Mutating a nanobody against an EthD domain protein

The target was an EthD domain-containing protein from Pseudomonadota: MLKMTMLVRRLPSLDHDEFDRYWREAHGPLVTRLALPLRIRRYVQTTVDAGDPVQDALRQARGTLAVDFDGLGELWWDSLDDYRAVRSTPEGLAAVAEVTADERRFVDLSRSCLWFGIERPMIG

The binder was a 119-residue nanobody that started as: QVQLVESGGGLVQAGGTLKLSCAASGSIDDDFFMAWYRQAPGKQRELVASINPGGSTNYADSVKGRFTISKDNAENTLYLRMNSLKPEDTAVYYCKAFKIIEGSVIRYWGQGTQVTVSS

Predicted structure:
Amino acid sequence: MLKMTMLVRRLPSLDHDEFDRYWREAHGPLVTRLALPLRIRRYVQTTVDAGDPVQDALRQARGTLAVDFDGLGELWWDSLDDYRAVRSTPEGLAAVAEVTADERRFVDLSRSCLWFGIERPMIG
Amino acid sequence: QVQLVESGGGLVQAGGTLKLSCAASGSIDDDFFMAWYRQAPGKQRELVASINPGGSTNYADSVKGRFTISKDNAENTLYLRMNSLKPEDTAVYYCKAFKIIEGSVIRYWGQGTQVTVSS
């Protein structure tokens, strides 16, 4: 399967809780409603819990950088061909336009990044 | 433009019940995301319960099953019914409303109402 991962940073006008609520409660349902014309097989939102003391202790013990982004969006298609096929129909193009317009309401695209990947299952 | 005014706080014994109200004094349409937050002394403000424009609700794990958020659109009022109160629920409770408009946010906060739960 093809996986797209997006490291997401919120618009500066939003606080983290406003971002999380909109993403989960408005954007998520929009993507879910449009999943068929978008040919999306799986969609997962992962938010950052910046206040977890176990996480803070782990970060310090491992010597990693503090998290400075707001979350990860992960989407799956059957293949790159399925991803490209979305843009070959009027319904798919309209769905892409609607999702991308909604994304601009809460995501700072200039400070976010996305990439395609192939999963390599190591456990499970 | 809009003022959010909380009421219904007070002192209650552990195991007790309170109902908080948040009355809006101006135009809050159905597109607003609304929530209750709380802040205990020396701690960061945290989300307690939320209700989205479609009526879906979410709760902090610490209050699930004990607290209920609801909205009365006719009275322009948000409620938080708090059952089985614990001393760790002691905080100032704040009402929040926000709406994302293209490129910006309309945001309102209430002044807060004190809830004190004695053991």

The site comprised target loop residues S13, L14 and D15 and helical residues D17, E18, R21, Y22, R24, E25, A26 and R105. Numbering runs sequentially along each chain, without an antibody scheme. All structures and binding effects here are model predictions, which experiments might contradict. Each variant mutated the best binder so far, the incumbent, and was compared with it.

The first variant was F33P in CDR1, where phenylalanine lay against target R21, Y22 and A26. Predicted affinity was far lower, and no reliable pose emerged. Proline probably could not cover that surface, and may also have distorted the loop.

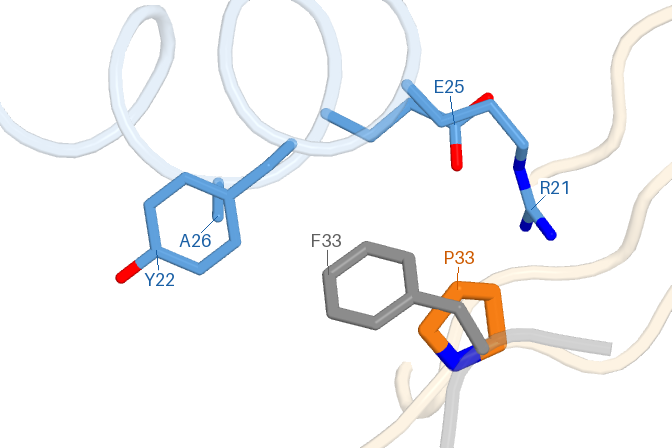
F33P overlaid on the incumbent's pose, with the old side chain gray, the new one orange and target R21, Y22, E25 and A26 blue. Only one of the repeated predictions is pictured each time, with dashes for its possible hydrogen bonds; only those that persist from model to model count as bonds in the text.

K96W/R107G replaced two basic CDR3 residues. Both formed salt bridges with target E18, while K96 also paired with D15 and R107 hydrogen-bonded to the S13 backbone. The pair was predicted to be severely damaging. The binder could not be placed reliably, plausibly because it had lost both positive charges facing this acidic patch.

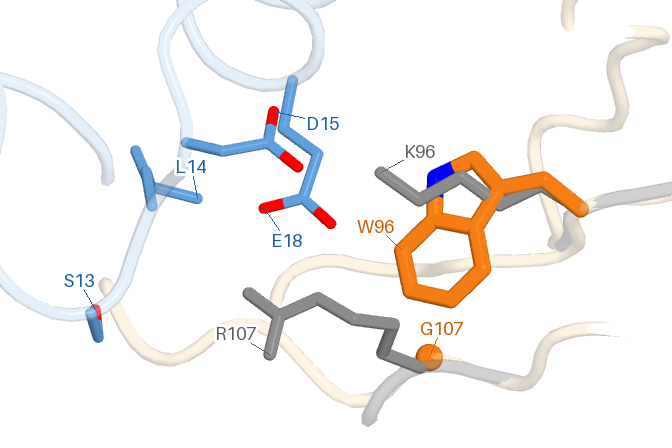
K96W/R107G overlaid on the incumbent's pose, with target S13, L14, D15 and E18.

In I51E/F98Y/I100D, CDR2 residue I51 had only grazed target R21. F98 had rested on E18 and R21, and I100 on L14, Y22 and R105, with a backbone hydrogen bond to the last. The mutations were predicted to destabilize the complex greatly, leaving its geometry uncertain. Aspartate seemed ill-suited to a largely nonpolar contact, but any of the three could have contributed.

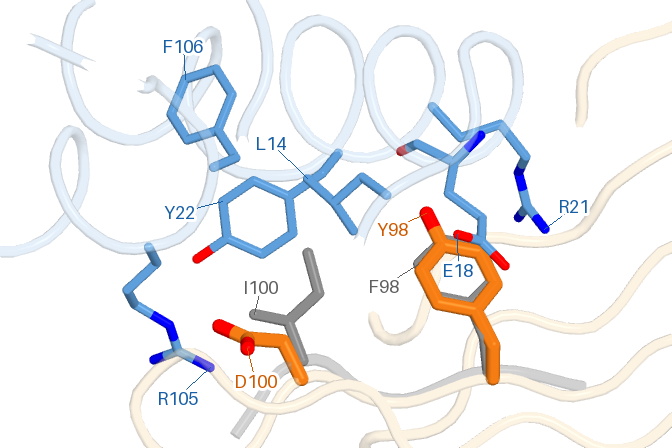
I100D and F98Y overlaid on the incumbent's pose, with target L14, E18, R21, Y22 and R105.

I100K changed only the isoleucine nestled against target L14, Y22 and R105. Predicted affinity fell sharply, with no dependable pose. Lysine likely sacrificed hydrophobic packing while bringing a positive charge near the target's arginine.

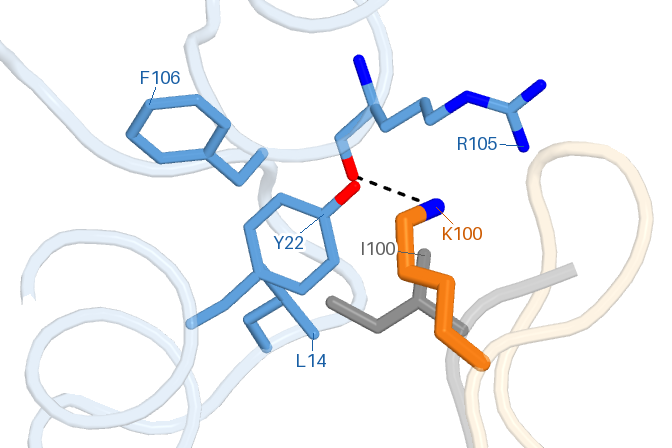
I100K with target L14, Y22, R105 and F106.

Next came N58D/F98W/V105P. CDR2 residue N58 had skimmed target R24 and E25, F98 had contacted E18 and R21, and the binder's V105 had covered S13 and L14. The combination was predicted to diminish binding. W98 and P105 kept their partners, D58 formed salt bridges with R21 and R24, and binder N52 gained a hydrogen bond to E25. However, binder M34, S50 and I100 lost their hydrogen bonds to R21, E25 and R105 respectively, suggesting that a larger ring or stiffer loop had shifted the fit.

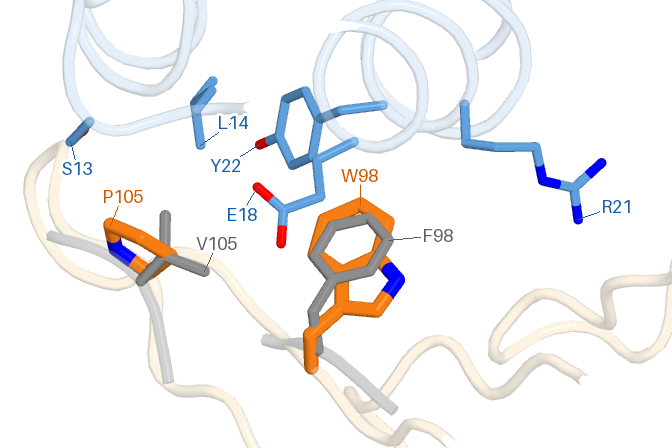
V105P and F98W with target S13, L14, E18, R21 and Y22.

A35K lengthened a CDR1 residue that had marginal contact with target R21. Predicted affinity was lower, and the pose was unreliable. Lysine may have crowded the interface or been repelled by that arginine.

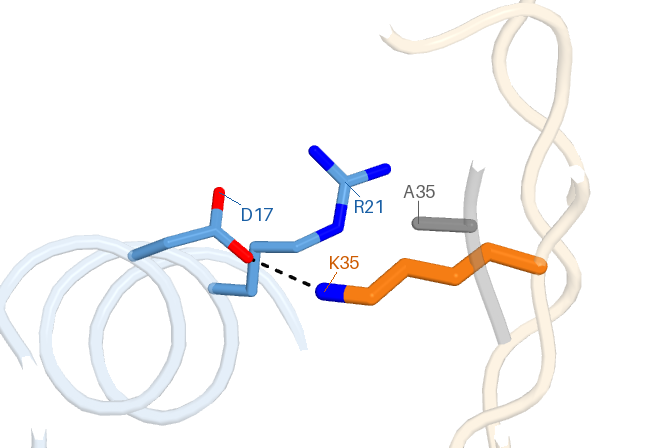
A35K with target D17 and R21.

S50R/S104N changed a CDR2 serine hydrogen-bonded to target E25 and a CDR3 serine that brushed S13. This variant was predicted to destabilize the complex, and gave no trustworthy structure. Arginine might have paired with E25, but nearby target R21 and R24 could have opposed it. The effect of S104N could not be separated.

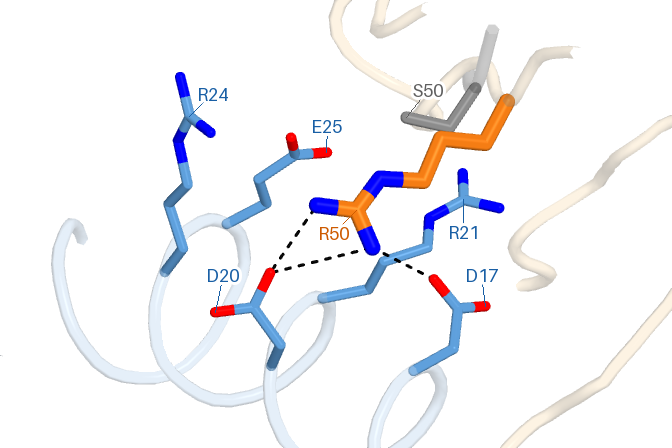
S50R with target D17, D20, R21, R24 and E25.

F98H swapped the ring lying against target E18 and R21. The mutation was predicted to be very damaging, and no clear pose was found. Although both neighbors are charged, their side chains have nonpolar stems, which phenylalanine probably covered better than the smaller, more polar histidine.

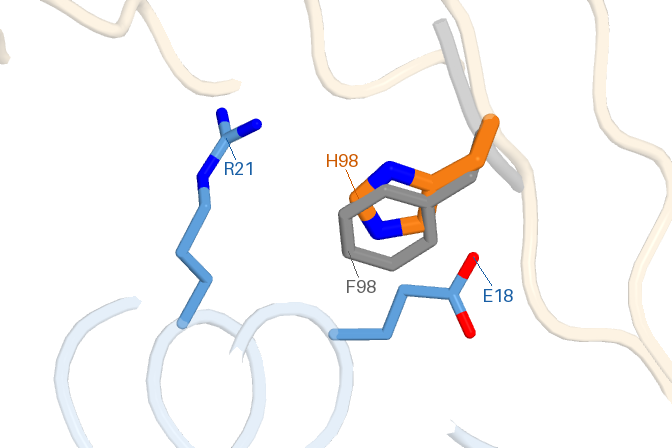
F98H with target E18 and R21.

S50M/F98Y altered both the serine bonded to target E25 and the phenylalanine on E18 and R21. Predicted affinity was much lower, with the binder's placement unresolved. Methionine could not supply the serine's hydroxyl, and tyrosine's extra hydroxyl may not have fitted. Either could explain the result.

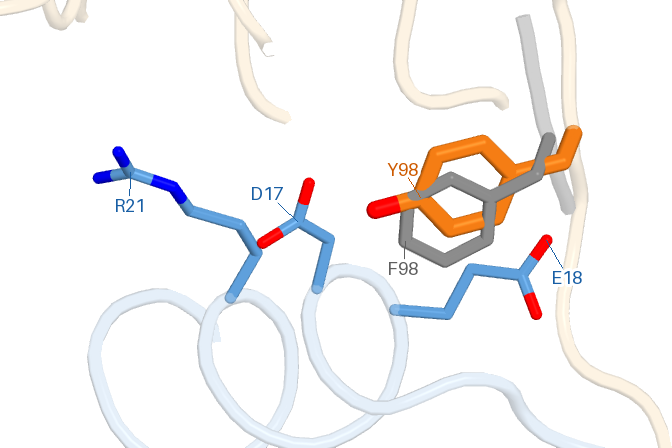
F98Y with target D17, E18 and R21.

M34D/N58D introduced two acids. CDR1 residue M34 had bonded to target R21 through its backbone, while N58 had only skimmed R24 and E25. The pair was predicted to boost binding and became the incumbent. D34 kept the backbone bond and D58 formed a salt bridge with R24, although it sat near the like-charged E25 and framework Y37 lost its packing on target D17. Better charge matching with the arginines was a likely reason, though neither mutation was tried alone.

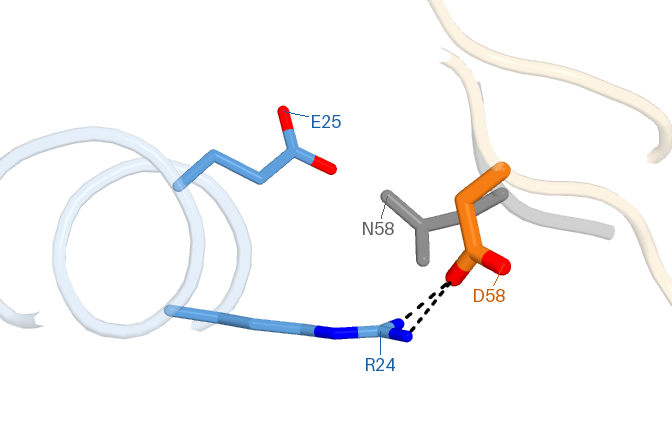
N58D with target R24 and E25.

D34E extended the new aspartate, whose backbone bonded to target R21. It was predicted to be tolerated, with essentially no change, so D34 stayed. E34 made no persistent target contact, suggesting that the backbone bond contributed little.

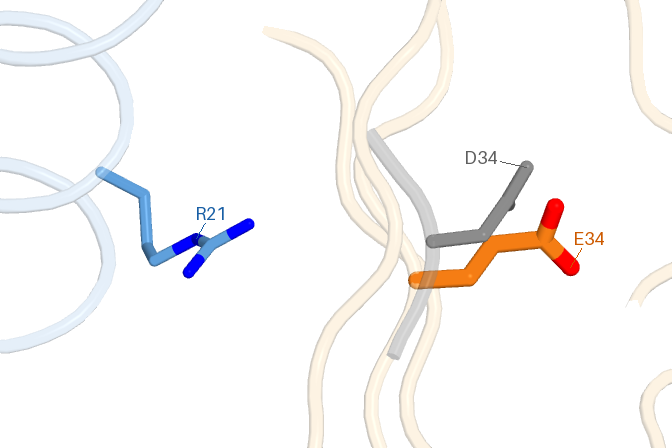
D34E with target R21.

D34Q/R107D neutralized that same aspartate and reversed the charge of the arginine that held target E18 and the S13 backbone. The variant was predicted to diminish binding drastically and had no credible pose. Repulsion between D107 and E18 was a plausible cause, though D34Q may have contributed.

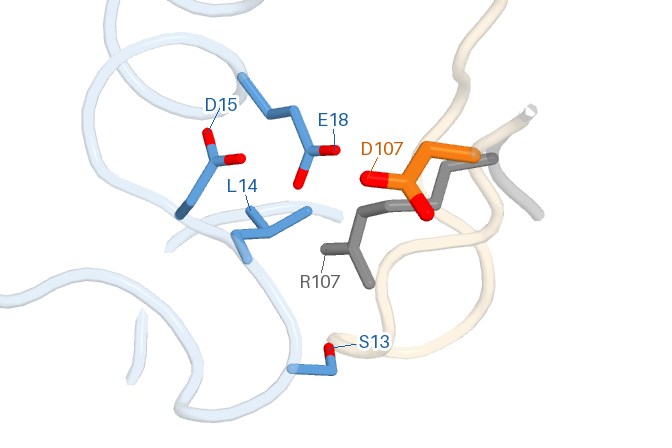
R107D overlaid on the incumbent's pose, with target S13, L14, D15 and E18.

I101G removed a CDR3 side chain that had no lasting target contact. Predicted affinity was higher, and the mutation was carried forward. G101 only grazed target R105, while binder N52 gained a hydrogen bond to R21. These contacts did not clearly explain the gain; glycine may have let the loop settle more comfortably.

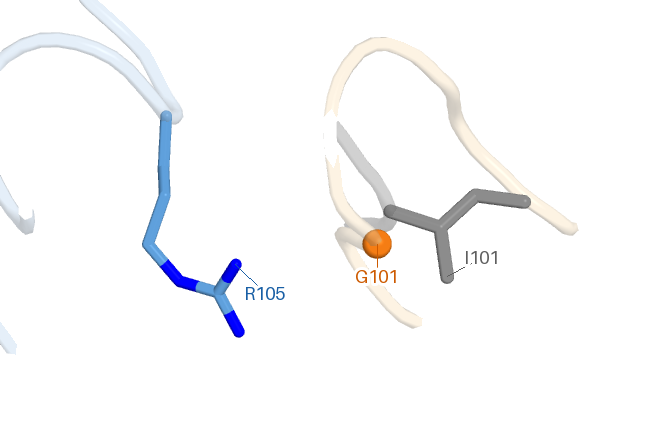
I101G with target R105.

I100Q/R107Y replaced the isoleucine on target L14, Y22 and R105, along with the arginine bonded to S13 and E18. Together they were predicted to destabilize the complex severely, and the pose was uncertain. Weaker hydrophobic packing and a missing salt bridge probably both mattered.

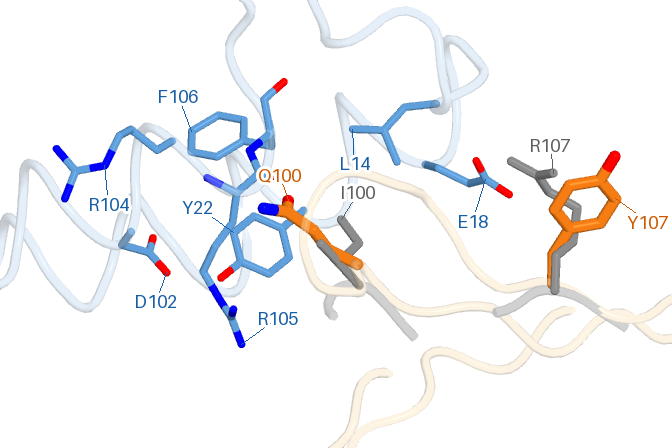
I100Q/R107Y overlaid on the incumbent's pose, with target L14, E18, Y22 and R105.

V105D put an acid in place of the binder valine covering target S13 and L14. Predicted affinity dropped steeply. D105 hydrogen-bonded to S13 but no longer packed on L14, and binder F98 traded its contact with R21 for one with L14. One hydrogen bond apparently could not compensate for lost packing and a negative charge near target E18.

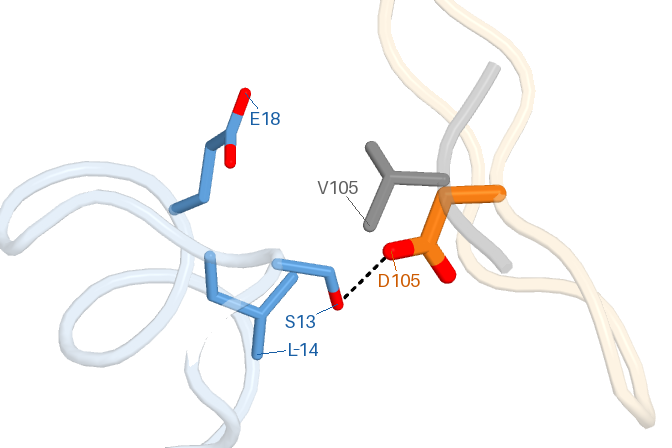
V105D with target S13, L14 and E18.

F33W/S104G/V105L changed three binder residues. In the incumbent, F33 lay on target R21 and Y22, S104 had no sustained contact, and V105 covered S13 and L14. The set was predicted to be advantageous and became the incumbent. W33 reached E25 and A26 as well, hydrogen-bonding to E25, L105 added contact with E18, and G104 stayed clear of the target. Broader packing probably outweighed the loss of hydrogen bonds from binder D34, I51 and N52 to R21, although no single mutation could be credited.

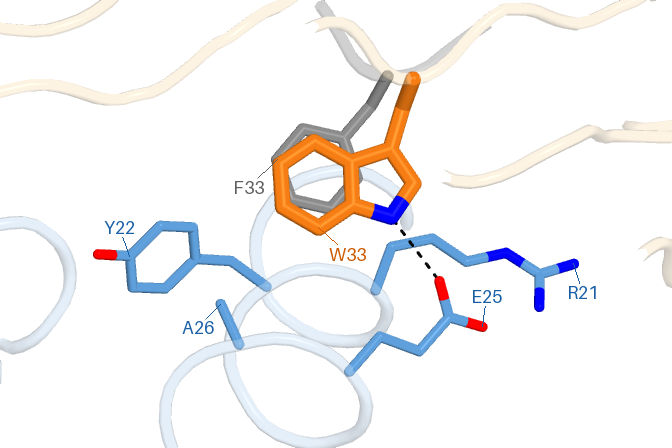
F33W with target R21, Y22, E25 and A26.

F98N/R107Y changed the binder's two residues that met target E18 through ring packing and an arginine salt bridge, and that also contacted R21 and S13 respectively. Predicted affinity was far lower, without a convincing pose. Losing both nonpolar cover and a positive charge around E18 was the likely reason.

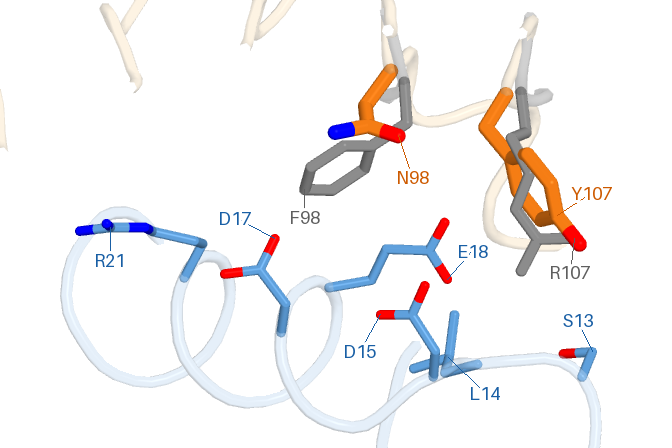
R107Y/F98N overlaid on the incumbent's pose, with target S13, L14, D15, D17, E18 and R21.

The best design overall carried F33W/M34D/N58D/I101G/S104G/V105L, with a confidently modelled interface and far higher predicted affinity than the start. Its sequence was: QVQLVESGGGLVQAGGTLKLSCAASGSIDDDFWDAWYRQAPGKQRELVASINPGGSTDYADSVKGRFTISKDNAENTLYLRMNSLKPEDTAVYYCKAFKIGEGGLIRYWGQGTQVTVSS

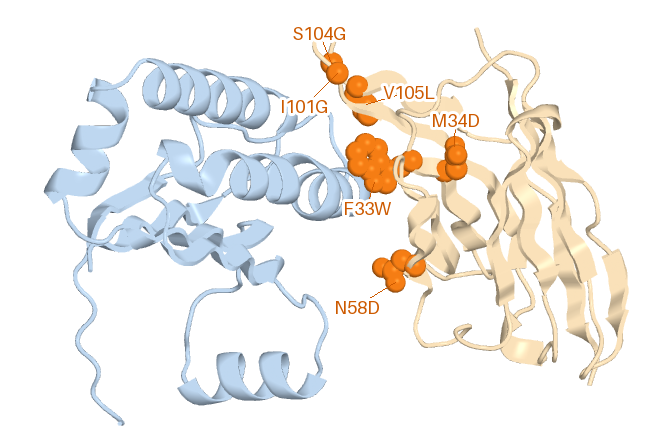
The final complex, with the target pale blue, the binder pale orange and side chains differing from the start as orange spheres.

The predictions favored a binder with a nonpolar center and well-matched charges around it. Packing came from a large aromatic at binder position 33 over target R21, Y22, E25 and A26, phenylalanine at 98 on E18 and R21, isoleucine at 100 on L14, Y22 and R105, and an aliphatic residue at 105 over S13 and L14. Binder K96 and R107 complemented the acidic D15/E18 patch, and D58 paired with target R24, though these were only changed in combinations. In the final model, binder Y37, S50 and N52 added hydrogen bonds to D17, R21 and E25 respectively. Glycine was favored at 101, and either acid served at 34.

The predictions disfavored proline at binder position 33, lysine at 35, and polar or charged replacements at 98, 100 and 105. Variants that enlarged S50 or removed the positive charge at 96 or 107 also fared poorly. Although this site is rich in charged residues, the models favored covering their nonpolar stems as well as pairing with their tips.